User: What is the target, and what site is involved?

Expert: The target is a bacterial 8-amino-7-oxononanoate synthase, an enzyme of biotin synthesis. The site is a surface of helices and adjoining loops, formed by the latter half of the chain.

User: The starting binder is a helical minibinder of 84 residues.

Target sequence: MVMSLMQSPPAAKTLIDGTEFDYFCGTGYFALHGHPDLIDAACHATQQYGLGPATRTFDHPVLLAVETQAARFFDTEAAHYYVSGYLGNTLLLKGLAPDYDVILIDSESHYSVFDGAAASGKPTVRFAHADPDALRDTLRATLKPGQRPLVITDGIFPTSGRIAPLPAYHQILKDYDQALLCVDDAHATGVLGKKGQGTLEYLGLQGEGCYSSGTLSKALGGFGGIIAGSESFIKKVALKGASPVPLAAAAASATALSLLMQQPHLRQTLWDNARYAKAAFRAMGFTDIPDTPVPFFCLSGGGLDYKTIQEELHKQGRAVLYIPEGGYTEVPAGGAIRIAIFSTHTKAQIDCLVAAVSVLLR

Starting binder: MSAKELLEKQKKELEKKLEKADDEEKEDIEDIIEAVEKLIEVVDSGDEEKFEKAKEETIEAFLRYDHIMLRKQSKYVELNKKKR

How are replacements judged?

Expert: Each trial is compared with the reference, the best design so far. At first that is the starting binder, which has no reliable pose on the target. Every structure and outcome is computed, so a prediction rather than an assay decides each verdict.

User: The first trial combines V43A in the binder's second helix with L63Y in its third. Should this pair be avoided?

Expert: Yes, predicted binding drops. One replacement shrinks a hydrophobic side chain, and the other introduces a bulky aromatic ring. Neither design has a trustworthy pose, so contacts cannot explain the drop, and the two effects cannot be separated. The reference stays.

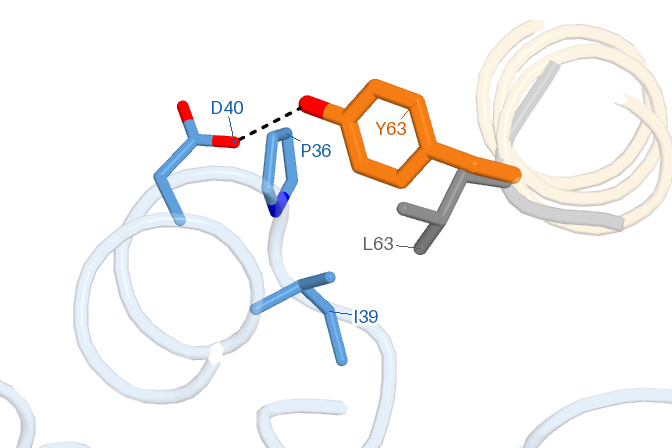
L63Y near target P36, I39 and D40, with the old binder laid onto the new pose and, as in all close-ups, the old side chain gray, the new one orange and target residues blue. Throughout, dashed lines are the polar contacts of just the one model drawn; a bond that most other predictions lack is treated as absent in the text.

User: Does the L63A variant show enhanced affinity over the reference?

Expert: No, predicted affinity is diminished, and L63 stays. The pose is still uncertain. Alanine removes most of leucine's hydrophobic surface, which may matter for folding or for binding.

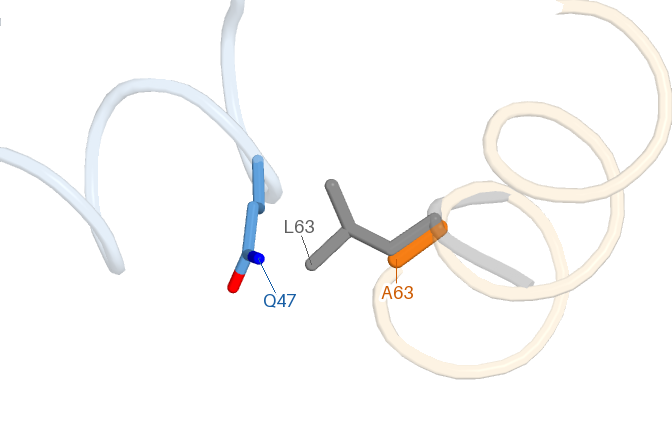
L63A near target Q47, with the old binder laid onto the new pose.

User: Weaker or stronger: the binder with E48N and Y65R, both in the third helix?

Expert: Neither, in the prediction. The pair removes a negative charge and adds a positive one, but the binder still has no settled placement, so there are no contacts to interpret. The pair is not kept.

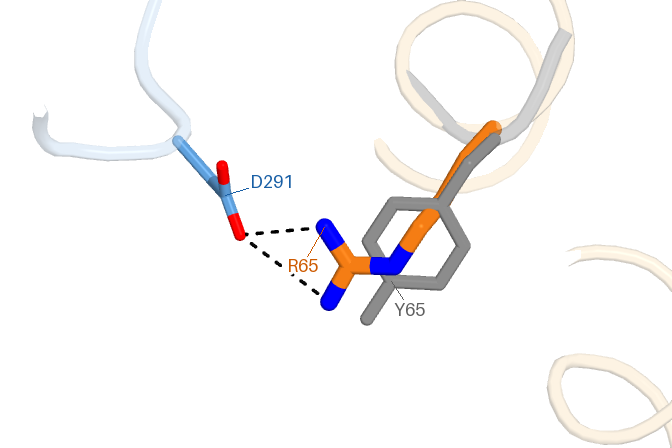
Y65R shown with target D291.

User: Should L6M, in the first helix, be avoided?

Expert: No, it boosts predicted binding and gives a new reference. With leucine there is no dependable pose, whereas M6 rests against the target's loop residues G285 and F286. Methionine is hydrophobic like leucine, but unbranched and more flexible, which may let it fit closely along this loop.

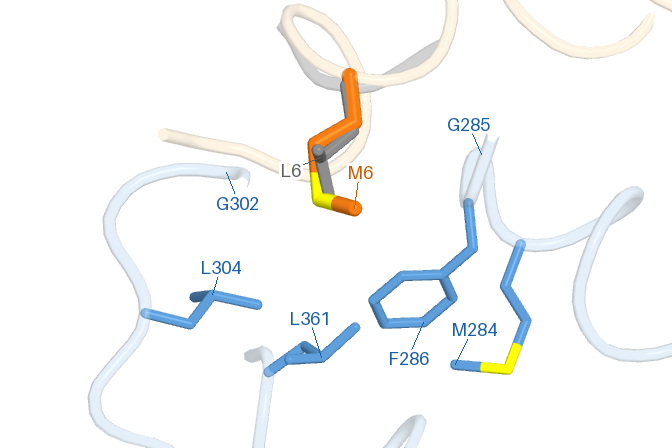
L6M among target M284, G285, F286, G302, L304 and L361.

User: Does Q10V, a turn further along, enhance affinity over the reference?

Expert: No, computed affinity is greatly diminished. The binder's Q10 hydrogen bonds to the backbone of target R282 and lies against G285 and T287. With valine, the pose becomes unreliable. Valine is shorter and its side chain cannot hydrogen bond, so the likely loss is a polar anchor. Q10 stays.

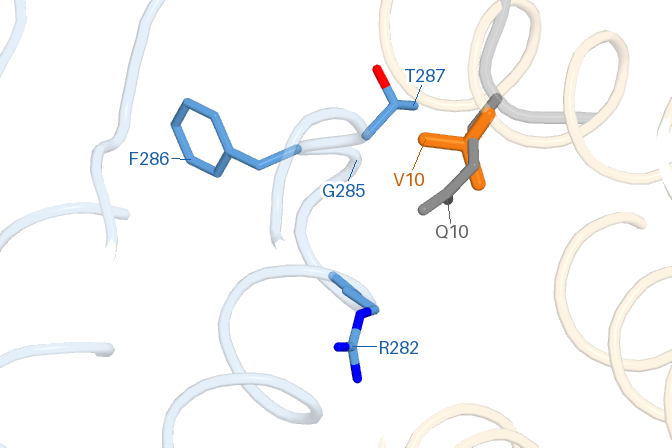
Q10V with target R282, G285, F286 and T287, the variant laid onto the earlier design's pose.

User: Weaker or stronger: the binder with L7F?

Expert: Much weaker, by prediction. L7, in the first helix, sits against target G285, and with phenylalanine the binder again lacks a credible placement. Glycine lets a helix come very near the target's backbone, and a rigid ring may be too large for that gap. L7 stays.

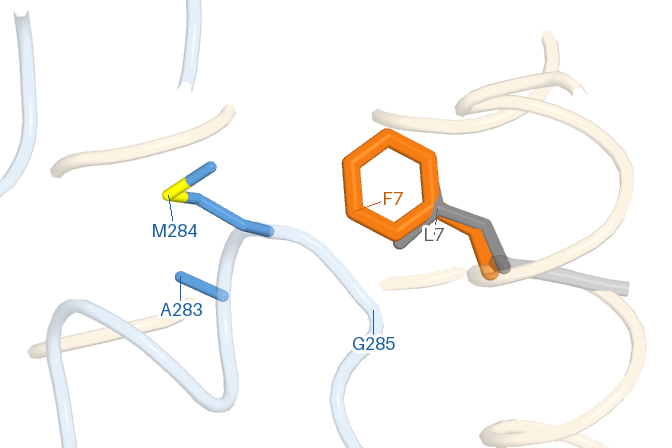
L7F with target A283, M284 and G285, the variant laid onto the earlier design's pose.

User: Should L70E, in the third helix, be avoided?

Expert: No, it gives a large boost in predicted binding. L70 only grazes target W271, while E70 forms a salt bridge with target R275. The likely benefit is that a poorly used hydrophobic side chain gives way to a charge that complements its neighbour. E70 joins M6 in the reference.

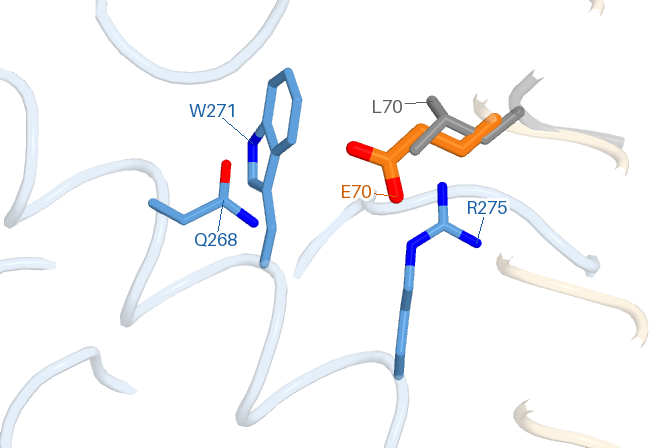
L70E with target Q268, W271 and R275.

User: Does the variant with S2N and A3L, at the binder's N-terminus, show enhanced affinity?

Expert: Yes, predicted affinity is enhanced, and both are carried forward. Neither S2 nor A3 has a lasting contact with the target. N2 just brushes target L361, while L3 nestles against M284, L361 and R362 and makes a backbone-to-backbone hydrogen bond with L361.

Elsewhere, binder M6 gains contact with target L361, binder F51 with R362, and binder F62 with A283, while binder L7 leaves G285. Leucine plausibly fills a hydrophobic patch that alanine cannot reach, but neither replacement is tried alone, so the credit belongs to the pair.

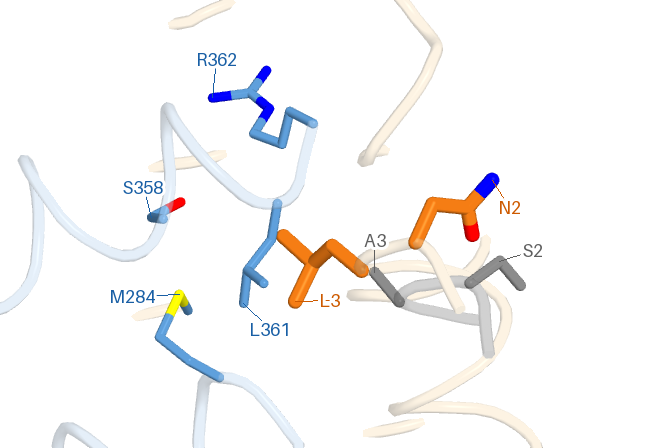
A3L and S2N with target M284, S358, L361 and R362.

User: Weaker or stronger: the binder with T58V, in the third helix?

Expert: Weaker, as modelled, so T58 stays. Both threonine and valine pack against target A283. However, binder F62 loses its contact with A283, and binder R84 loses its hydrogen bond to the backbone of target Q206. Exchanging a hydroxyl for a methyl hardly alters size, but it may shift how the helix sits.

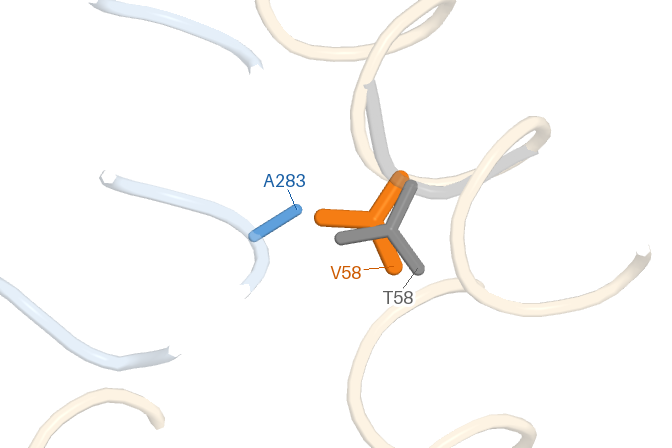
T58V beside target A283.

User: Should S74E, further along that helix, be avoided?

Expert: No, predicted binding rises, and E74 enters the reference. S74 has no consistent target contact, and E74 only skims target K194. Attraction between opposite charges could help, as could glutamate's greater tendency to form helices. No salt bridge appears, though, so the contacts explain little of the gain.

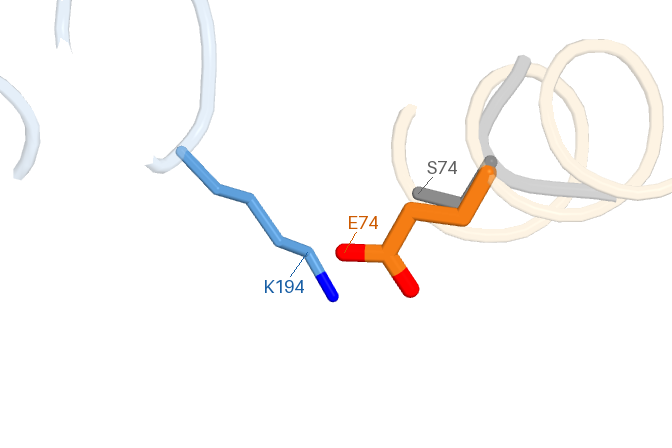
S74E beside target K194.

User: Does V36I together with T58V enhance affinity over this reference?

Expert: No, predicted affinity is diminished, and neither is kept. Position 36, in the second helix, makes no steady target contact as valine or isoleucine. Position 58 still meets target A283, but binder L3 loses its packing against target L361, binder F51 against M284, and binder F62 against A283. That last loss echoes the earlier T58V trial, although this pair cannot assign the cause.

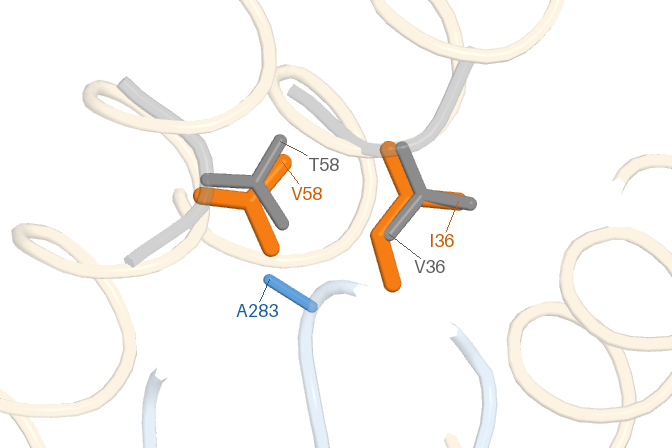
T58V and V36I, with target A283.

User: Weaker or stronger: the binder with V36I and M69L?

Expert: Neither, according to the prediction, and the reference stays. Position 36 again remains out of contact. In the third helix, M69 has no regular partner on the target, while L69 touches D291. A hydrocarbon side chain has little to offer a charged aspartate, which may be why the contact brings no gain.

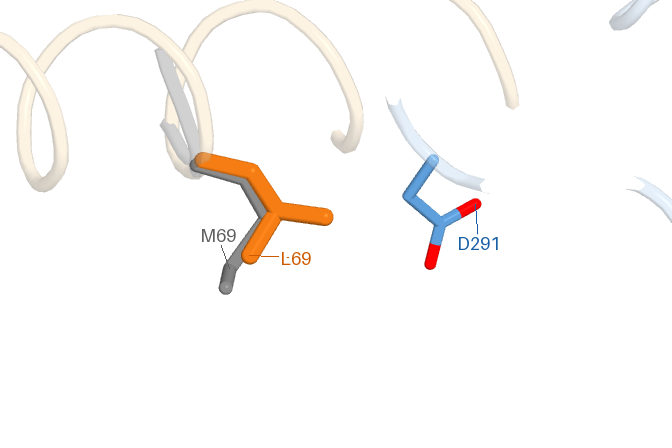
M69L beside target D291, in the variant that also carries V36I.

User: Should M69L on its own be avoided?

Expert: Not necessarily; it is predicted to be neutral, and it is not carried forward. L69 again reaches target D291 where methionine does not, and binder K17 now forms a salt bridge with D291. Even that brings no clear benefit, perhaps because an exposed salt bridge competes with water.

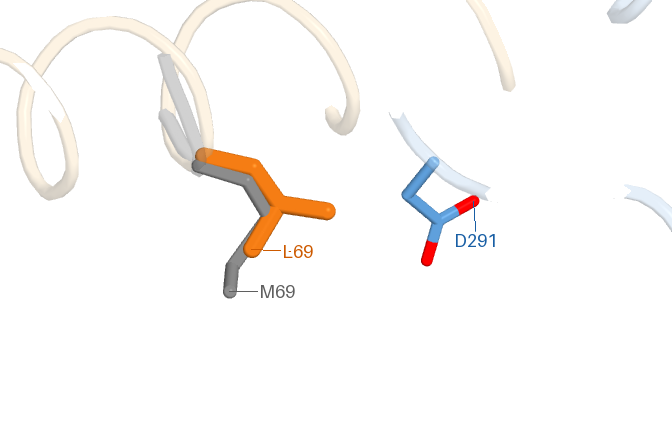
M69L alone, beside target D291.

User: Does T58V alone enhance affinity now that the reference carries E74?

Expert: No, computed affinity is again diminished. V58 keeps threonine's contact with target A283, but binder F51 comes away from target M284 and binder F62 from A283. The F62 contact disappears in every variant with V58, which suggests that threonine helps seat the neighbouring aromatic ring. T58 stays.

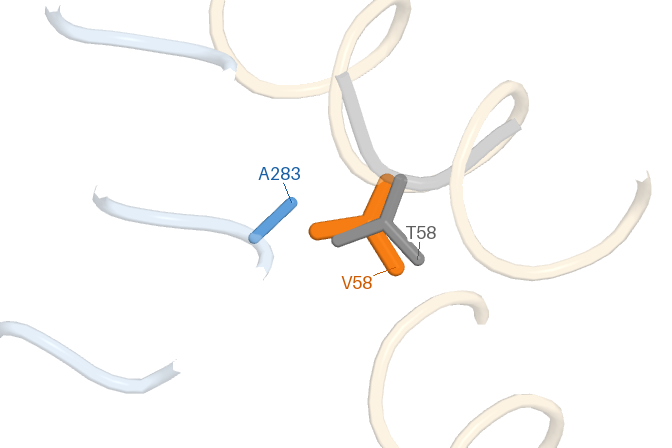
T58V beside target A283, in the binder carrying E74.

User: Weaker or stronger: the binder with K20E, in the first helix?

Expert: Neither; predicted binding is about the same. Neither lysine nor glutamate holds a contact with the target, so the charge reversal probably lies too far from the interface to matter. The reference is unchanged.

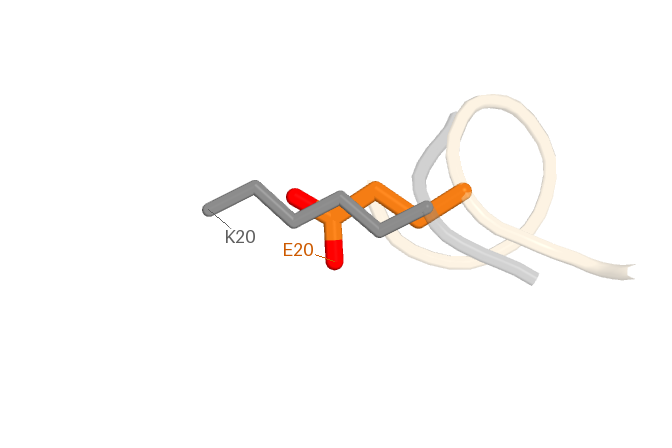
K20E, with no target residue close enough to be drawn.

User: Should L39F, in the second helix, be avoided?

Expert: Not necessarily; the prediction is neutral, and L39 stays. Leucine lightly touches target A283 and M284. F39 packs against M284, but binder F51 loses its own contact there. One ring seems to take the place of another, with no net gain.

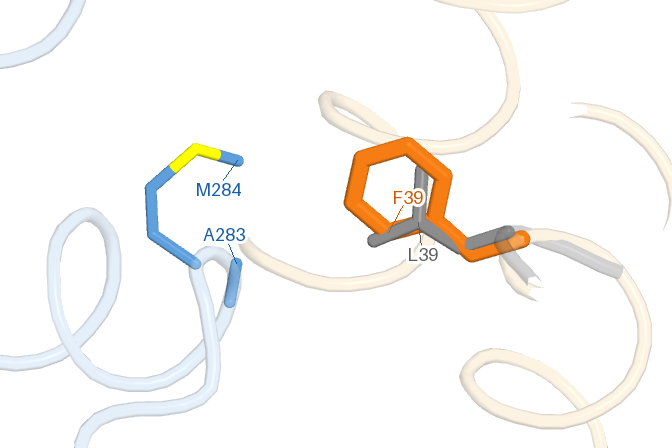
L39F with target A283 and M284.

User: Which design is best overall?

Expert: The one carrying S2N, A3L, L6M, L70E and S74E. It is predicted to bind far better than the start, with a confidently modelled interface.

Final binder: MNLKEMLEKQKKELEKKLEKADDEEKEDIEDIIEAVEKLIEVVDSGDEEKFEKAKEETIEAFLRYDHIMERKQEKYVELNKKKR

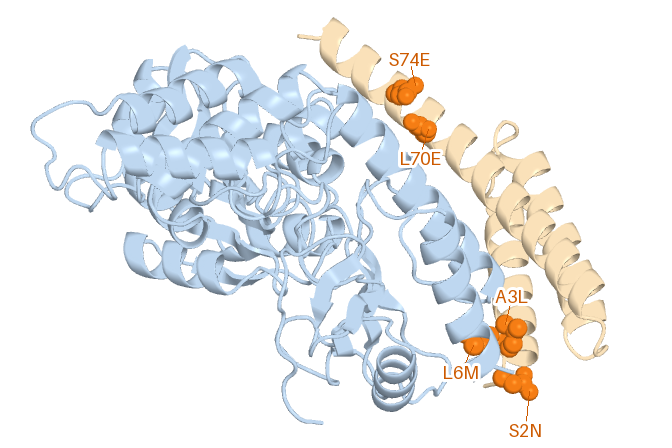
The whole final complex, with the target pale blue, the binder pale orange and side chains that differ from the start as orange spheres.

User: What does this target want from a binder?

Expert: The predictions favor an interface carried by the binder's first and third helices. The first presents hydrophobic L3 and flexible M6 to the patch around target M284, F286 and L361. Beside them, Q10 hydrogen bonds to the backbone of target R282, and E13 to target T287.

The third helix lays F51, T58, I59, F62 and L63 along the target helix running from R275 to M284. Acidic side chains meet the target's arginines: binder E70 with R275, D66 with R282, and E48 with R362. Further along, binder Q73, Y76, V77 and R84 reach target P167 and the stretch from Y202 to Q206, and glutamate is favored at binder position 74, near target K194. Many of these roles rest on the modelled pose alone, and of the salt bridges with arginine, only E70's is supported by a single replacement.

The predictions disfavor phenylalanine at binder position 7, valine at 10 or 58 and, less certainly, alanine at 63. Extra contacts from positions 39 and 69 bring no predicted gain. What they favor is close hydrophobic packing without crowding, a glutamine that reaches the target's backbone, and negative charge facing R275.